A single tryptophan sits on the β-sheet of small ribosomal subunit protein bS6, beside a patch of aliphatic side chains rimmed with charges. This surface was the site for a 70-residue, three-helix minibinder.

Target sequence: MPIINTYETVMVFSLKSSEEGIKELKDKFVSLIEKNGTIISVDEWGKRRLAYLIDDENEGYYVLVNFTSEPTFITELERIYKITDGVLRNIVIKKDPAAAAKAQGKKPAAVKAEPVAAEATVATEAKPAAKTAEVNE

Starting binder: SAEEERLIREMEGRMAAFYEENRGEPIEESLGYMRIVMEARYTFSRARYLEIMALLLAVAEYKLEQRRRQ

Folding the sequences together gives this model.
């Protein structure tokens, strides 16, 4: 039986592109995901201020997509993000089964979160949580 | 860089504050993001760590906003 995982990806497009160019980028990735998996939701946040400058830009166009696919597609998605002009930032996160069930309105089983992200930069692994040093500012 | 490290400290503070201020809210999904960020601190370059942290905080904030509208 093929393995199907639930993923969440965020893509941030450059506003140097025209409104039509941004729409083309969004449609490109939504279509790519739909061809290789199943879309759960597409949320276009629109223009949003970046926490810091990226290539002298302080805003970007944010799109969040929840989808399911085989894990092998994630490598292809990340590759295409890297070679596509106009994509400022991206991340792909693997959702654990409990989180995926909750997102669809089902009651999650008592499972721990999986810290594995299918990253834009490739590597995924679980490691110990950082400790309580968060109080330093 | 010094600016990069300042931004990292600022974002770490914002992320911690977000989770502390919203402990009573339905943010269980977003707790997974905190775990990913904590791993990213030791896995990736400082620049990528900052990027992951900023993106995942933005996702957590967006999802809370959406839940509050419903």
């Amino acid at each position: 039986m093929p393995i199907i995982n639930t993923y969440e990806t965020v893509m941030v497009f450059s506003l140097k592109s025209s409104e039509e160019g941004i729409k083309e980028l969004k449609d490109k990735f939504v279509s790519l995901i739909e061809k290789n998996g199943t879309i759960i939701s597409v949320d276009e946040w629109g223009k949003r201020r970046l926490a810091y400058l990226i290539d002298d830009e302080n805003e970007g166009y944010y799109v969040l997509v929840n989808f399911t696919s085989e894990p092998t597609f994630i490598t292809e998605l990340e590759r295409i993000y890297k070679i596509t002009d106009g994509v400022l930032r991206n991340i792909v996160i693997k959702k654990d089964p409990a989180a995926a069930a909750k997102a669809q309105g089902k009651k999650p089983a008592a499972v721990k979160a999986e810290p594995v992200a299918a990253e834009a930069t490739v590597a995924t692994e679980a490691k110990p949580a950082a400790k309580t040093a968060e109080v330093n500012e | 860089s010094a600016e990069e490290e300042r931004l990292i400290r600022e974002m770490e503070g914002r992320m911690a504050a977000f989770y502390e201020e919203n402990r009573g809210e339905p943010i269980e999904e977003s707790l997974g993001y905190m775990r990913i960020v904590m791993e990213a601190r030791y896995t990736f370059s400082r620049a990528r760590y900052l990027e992951i942290m900023a993106l995942l905080l933005a996702v957590a904030e967006y999802k809370l906003e959406q839940r509050r509208r419903q």

All structures and outcomes here were computed from models of the interface, not measured. Each design made two swaps in the parent sequence, meaning the best binder up to that point.

## Design 1: E51K and L56E

Binder Glu51 had formed a salt bridge with target Arg89, while Leu56 lay against target Ile91 and Ile93. The predicted affinity conferred by these swaps trailed far behind that of the parent sequence. The binder could no longer be placed reliably. Charge repulsion and a carboxylate on a hydrophobic patch probably both contributed.

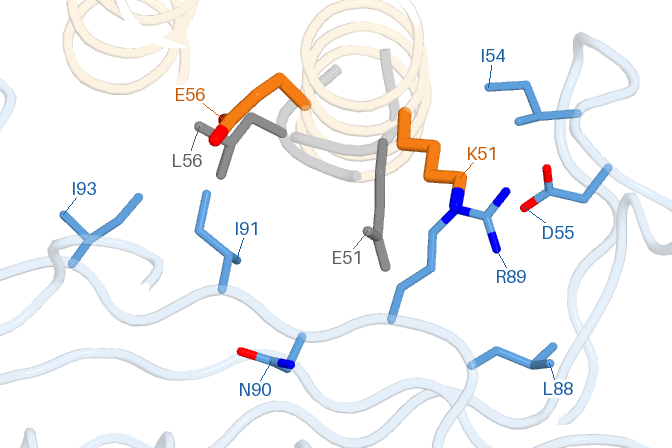
E51K and L56E near target Arg89, Ile91 and Ile93, with old side chains gray, new ones orange and target residues blue. These views use one predicted model apiece and draw its polar contacts as dashes; the text follows the consensus of the predictions, so the two can differ.

## Design 2: M38P and R48K

Binder Met38 had no stable partner, and binder Arg48 grazed target Asn90 and Ile91. Predicted binding was diminished by the pair. The binder shifted, with Lys48 still brushing target Asn90. Proline, which lacks a backbone NH, may have distorted helix 2.

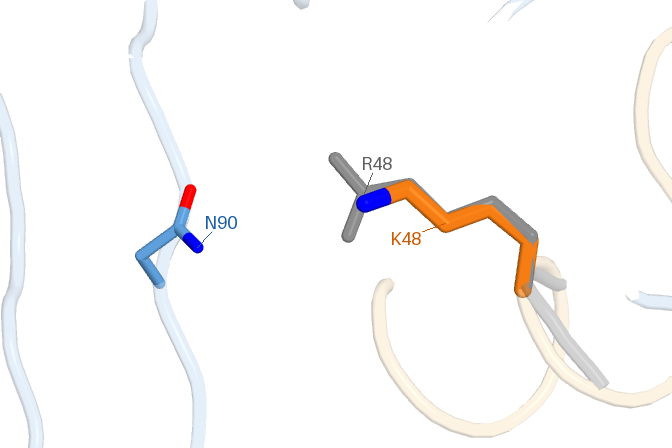
R48K near target Asn90, with the old binder overlaid on the new pose.

## Design 3: E39D and K63V

Binder Glu39 had been free of the target, whereas Lys63 paired with target Glu8. This variant was predicted to bind worse. Asp39 skimmed target Pro115, Val63 found no partner, and binder Glu29 lost its bridge to target Lys95. Losing two salt bridges was the likely cost.

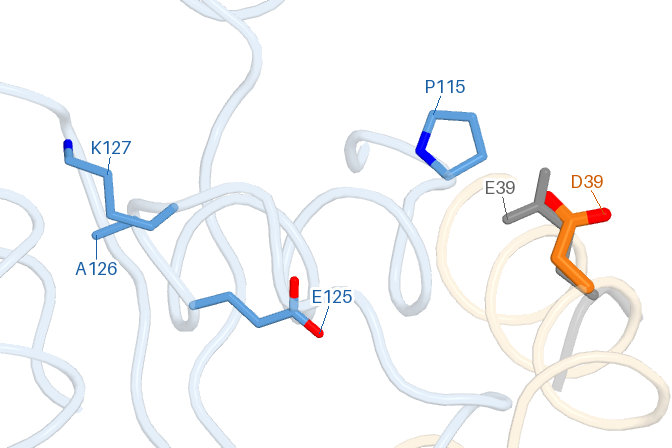
E39D near target Pro115 and Glu125.

## Design 4: E5D and F44Y

Neither Glu5 nor Phe44 of the binder had touched the target consistently. With these swaps, binding was expected to strengthen, and both were carried forward. Asp5 stayed unengaged, but loop residue Tyr44 hydrogen-bonded to the backbone of Thr124 and Glu125 in the target's tail. The added hydroxyl was a plausible cause, though it was not tested alone.

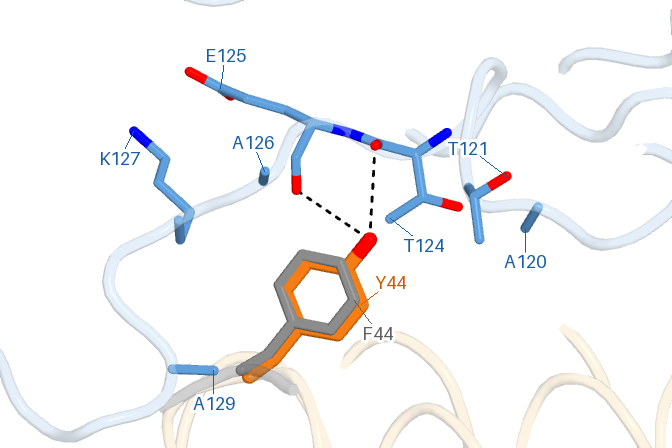
F44Y beside target Thr124, Glu125 and Ala126.

## Design 5: E21K and P26L

Binder Glu21, in helix 1, and Pro26, in the following loop, had no lasting target contacts. The modelled complex was likely tighter than with the parent sequence, so both swaps were kept. Neither new residue engaged the target, leaving the gain unexplained by contacts.

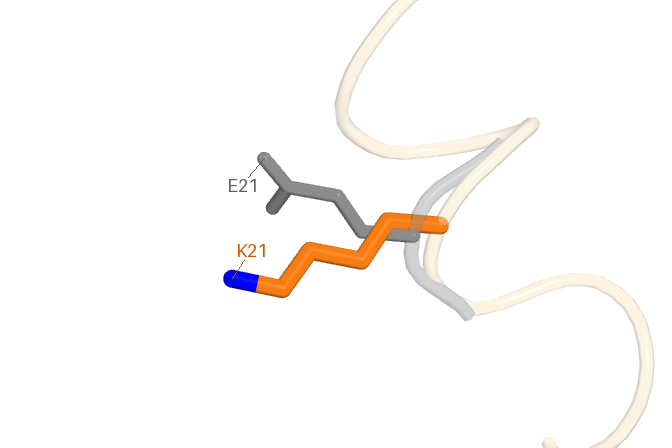
E21K, with the old binder overlaid on the new pose and no target residue close enough to draw.

## Design 6: E12R and L55I

Binder Glu12 had no partner, while Leu55 rested on target Arg89, Asn90 and Ile91. Set against the parent sequence, the variant was about equal in predicted binding and was not kept. Ile55 added target Val10, but binder Leu56 slipped off target Ile93, perhaps an even trade.

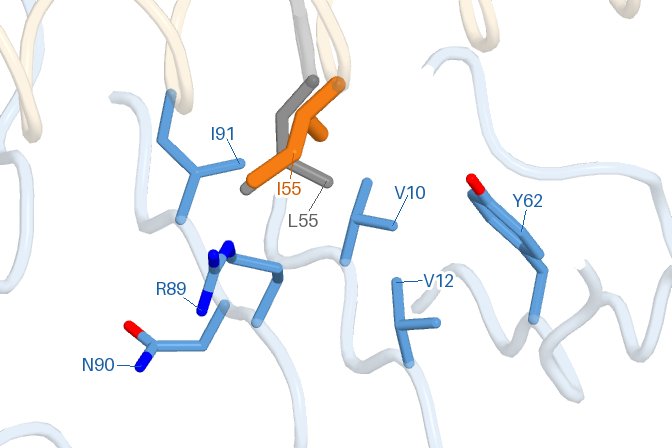
L55I among target Val10, Arg89, Asn90 and Ile91.

## Design 7: Y44V and L55V

In the parent sequence, Tyr44 now hydrogen-bonded to the backbone of target Val122, and Leu55 covered target Arg89 through Ile91. The computed affinity after these swaps roughly equalled that of the parent sequence, which stayed. Val44 released the tail, while Val55 met target Val10, Arg89 and Ile91. Either the tail contact mattered little or gains on the sheet offset its loss.

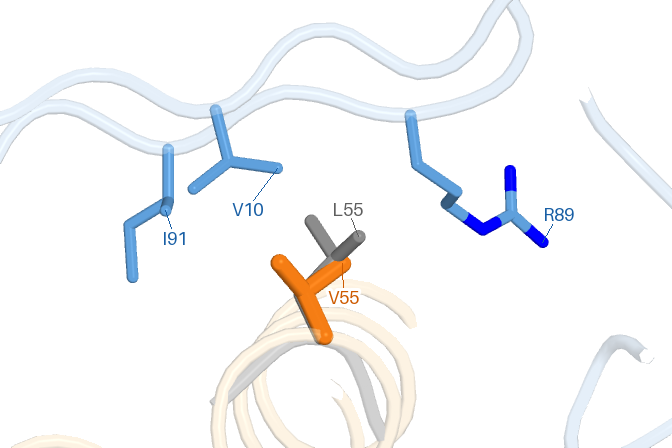
L55V near target Val10, Arg89 and Ile91, with the old binder overlaid.

## Design 8: E29K and Y44S

Binder Glu29 had bridged to target Lys95 despite lying near target Glu8, and Tyr44 held the tail. These swaps reduced predicted binding. Ser44 lost the tail, and Lys29 put a positive charge beside target Lys95, probably turning attraction into repulsion.

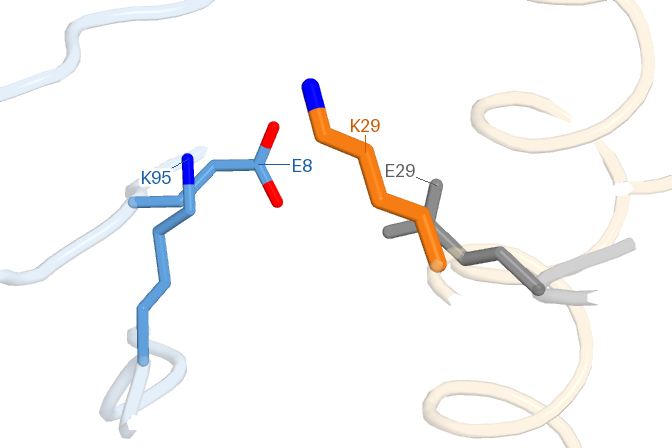
E29K near target Glu8 and Lys95.

## Design 9: E29K and L56V

Binder Glu29 had paired with target Lys95, and Leu56 spanned target Ile91 and Ile93. This variant was predicted to bind far worse. Lys29 had no steady partner, and Val56 only grazed target Ile91. Since design 8 shared E29K, the steeper fall suggested that shortening Leu56 cost more than removing Tyr44.

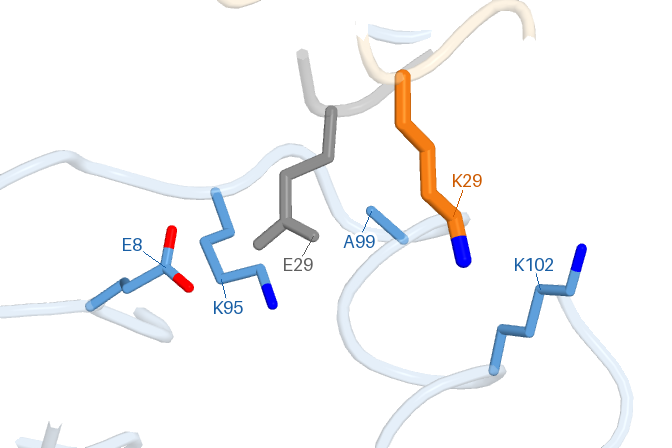
E29K with target Glu8, Lys95 and Lys102.

## Design 10: E51R and K63R

Binder Glu51 and Lys63 had formed salt bridges with target Arg89 and Glu8, respectively. With both swapped, binding was expected to weaken. Arg63 preserved its bridge, but Arg51 faced target Arg89, and binder Ile52 left target Ile91. As in design 1, charge reversal at position 51 was a likely culprit.

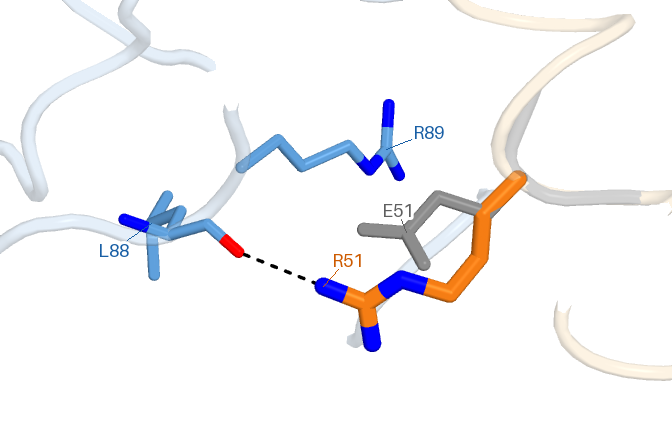
E51R beside target Leu88 and Arg89, with the old binder overlaid.

## Design 11: L50V and Y62M

Binder Leu50 had leaned on target Tyr52, while binder Tyr62 lay against target Trp45 and hydrogen-bonded to target Asp43. The modelled complex was likely looser than with the parent sequence. Val50 scarcely reached its partner, and Met62 kept the tryptophan contact but lost the hydrogen bond. Either loss could have mattered.

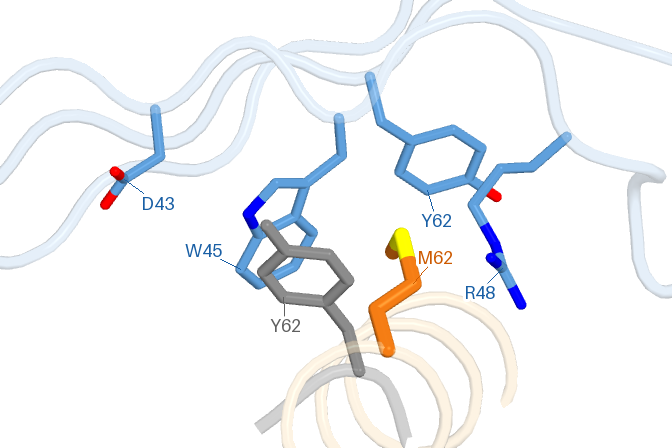
Y62M among target Asp43, Trp45, Arg48 and Tyr62.

## Design 12: R35K and A58F

Binder Arg35 had no regular partner, and Ala58 lightly touched target Trp45 and Tyr62. Compared with the parent sequence, the variant showed inferior predicted binding. Phe58 pressed against both rings and target Arg48, but the binder's own Tyr62 lost target Asp43. The extra bulk may have pushed helix 3 out of position.

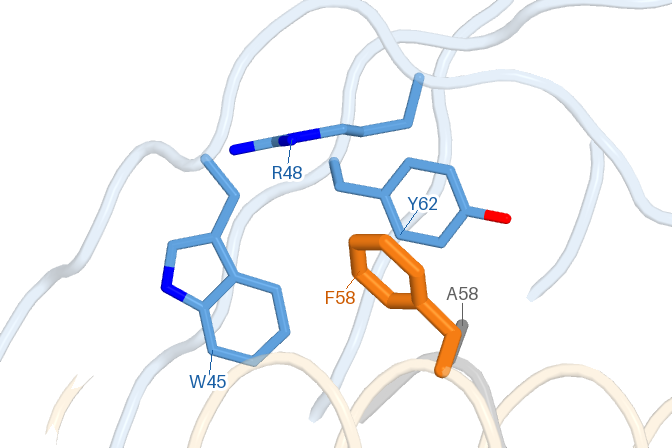
A58F against target Trp45, Arg48 and Tyr62.

## Design 13: I27T and G32A

Binder Ile27, in a loop, and Gly32, in helix 2, had made no persistent target contacts. The predicted affinity conferred by these swaps exceeded that of the parent sequence, and both were carried forward. Thr27 met target Pro108, and Ala32 brushed target Ala113. In the shifted complex, binder Ile36 gained target Pro115 and Tyr44 hydrogen-bonded to the backbone of target Ala118. Broader tail contact may have helped, as may alanine's greater helix propensity.

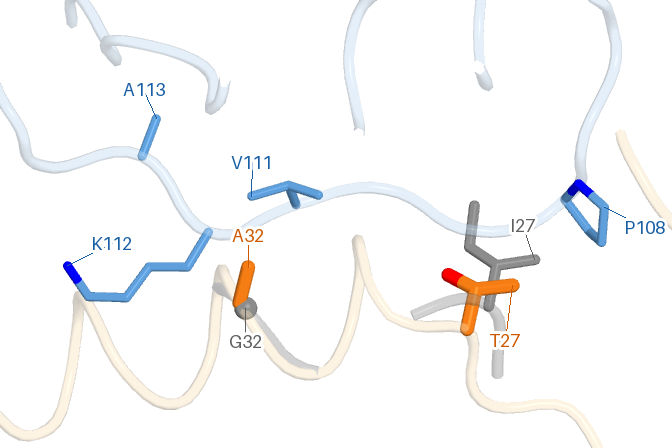
I27T and G32A near target Pro108 and Ala113, with the old binder overlaid.

## Design 14: E29A and I52L

Binder Glu29 still bridged to target Lys95, and Ile52 sat on target Ile91. Predicted binding was greatly diminished by these swaps. Leu52 retained its contact, but Ala29 had none, and binder Tyr44 left target Ala118. The missing salt bridge probably contributed.

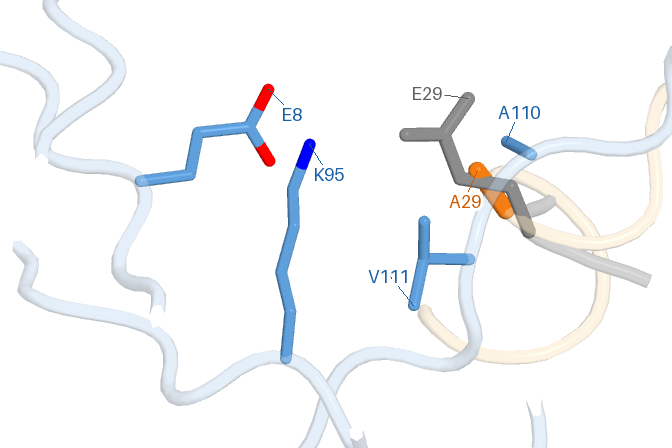
E29A near target Glu8 and Lys95.

## Design 15: R14M and T43V

Binder Arg14 and Thr43 had only skimmed target Ala51 and Ala118, respectively. This variant was predicted to bind about the same and was not kept. Met14 made no steady contact, and Val43 grazed target Glu125, suggesting that both positions were peripheral.

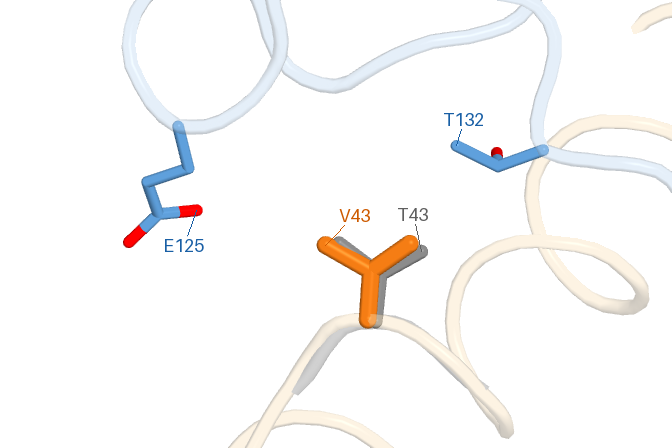
T43V near target Glu125 and Thr132, with the old binder overlaid.

## Design 16: E29R and L50V

Binder Glu29 had paired with target Lys95, and Leu50 with target Tyr52. Once they were swapped, binding was expected to weaken. Arg29 bridged to target Glu8 instead, and Val50 kept its partner, but contacts with target Pro115 and Ala118 disappeared. The new bridge apparently did not repay those losses.

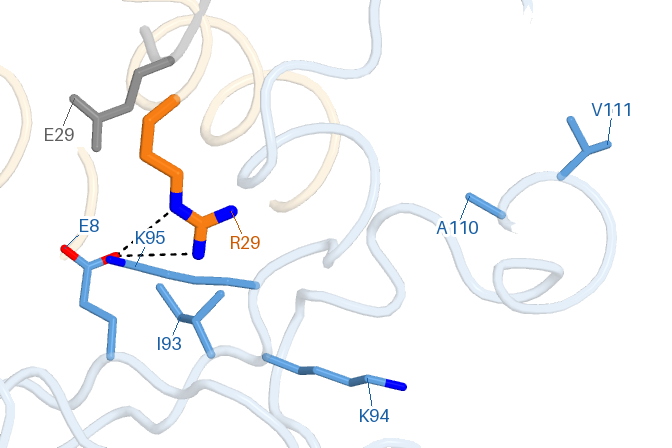
E29R near target Glu8, Ile93 and Lys95.

## Design 17: M11F and Y44L

Binder Met11 had touched target Ala51, while Tyr44 lay on target Ala117 and Ala118. The resulting complex was predicted to be looser than with the parent sequence. Phe11 added target Tyr52, but Leu44, lacking a hydroxyl, lost the backbone hydrogen bond and merely brushed target Ala120. That may have hurt, although design 7 had tolerated losing Tyr44, and the bulkier Phe11 could also have been responsible.

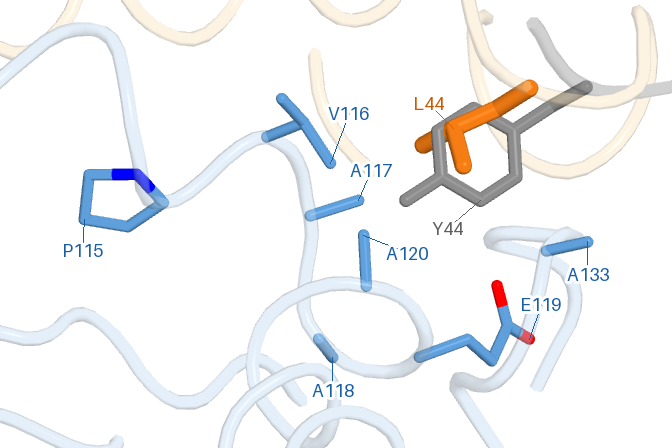
Y44L near target Ala117, Ala118 and Ala120.

## Design 18: E29D and I52L

Binder Glu29 and Ile52 had contacted target Lys95 and Ile91, respectively. Set against the parent sequence, the variant was inferior in computed binding. Asp29 kept the salt bridge and Leu52 its packing, but binder Tyr44 left target Ala118. Design 14 differed only in having alanine at position 29 and fell further, suggesting that the negative charge helped.

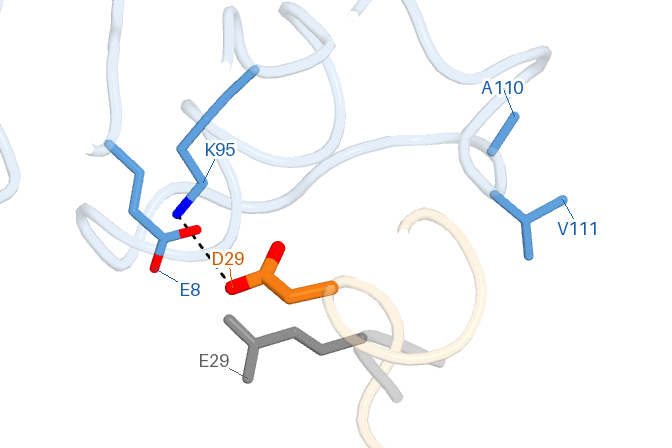
E29D near target Glu8 and Lys95.

## What the predictions favored

Design 13 was the best overall, with far better predicted binding than the start. It carried E5D, E21K, P26L, I27T, G32A and F44Y.

Final binder: SAEEDRLIREMEGRMAAFYEKNRGELTEESLAYMRIVMEARYTYSRARYLEIMALLLAVAEYKLEQRRRQ

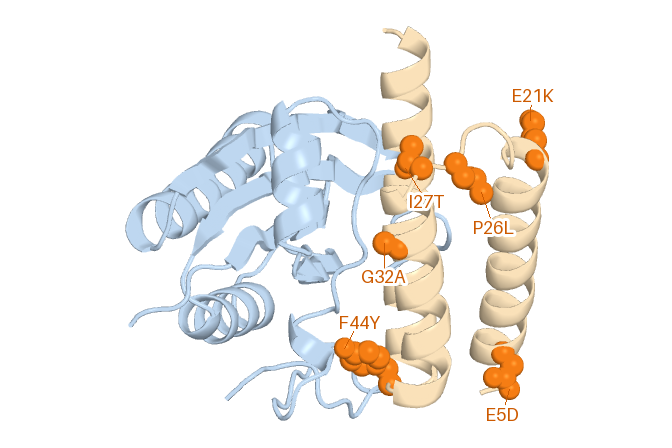
The final complex, with the target pale blue, the binder pale orange and side chains changed from the start as orange spheres.

Because swaps came in pairs, most single-residue preferences remained inferences. The predictions favored a hydrophobic face on helix 3, with binder Ile52, Leu55 and Leu56 over the strand bearing target Ile91 and Ile93, Leu50 on target Tyr52, and Val59 on target Trp45. Position 55 appeared to accept isoleucine or valine. Near the tryptophan, the models preferred a small residue at binder position 58 and a tyrosine at 62 that could hydrogen-bond to target Asp43.

Around this core, they favored complementary charges: binder Glu29 for target Lys95, Glu51 for target Arg89, and a basic residue at 63 for target Glu8. The gains came from swaps outside the core, with binder Thr27 and Tyr44 reaching the target's tail, although its placement varied between models. Designs fared worse in the predictions when they removed or reversed those charges, shortened or charged Leu56, crowded position 58, or put proline in helix 2.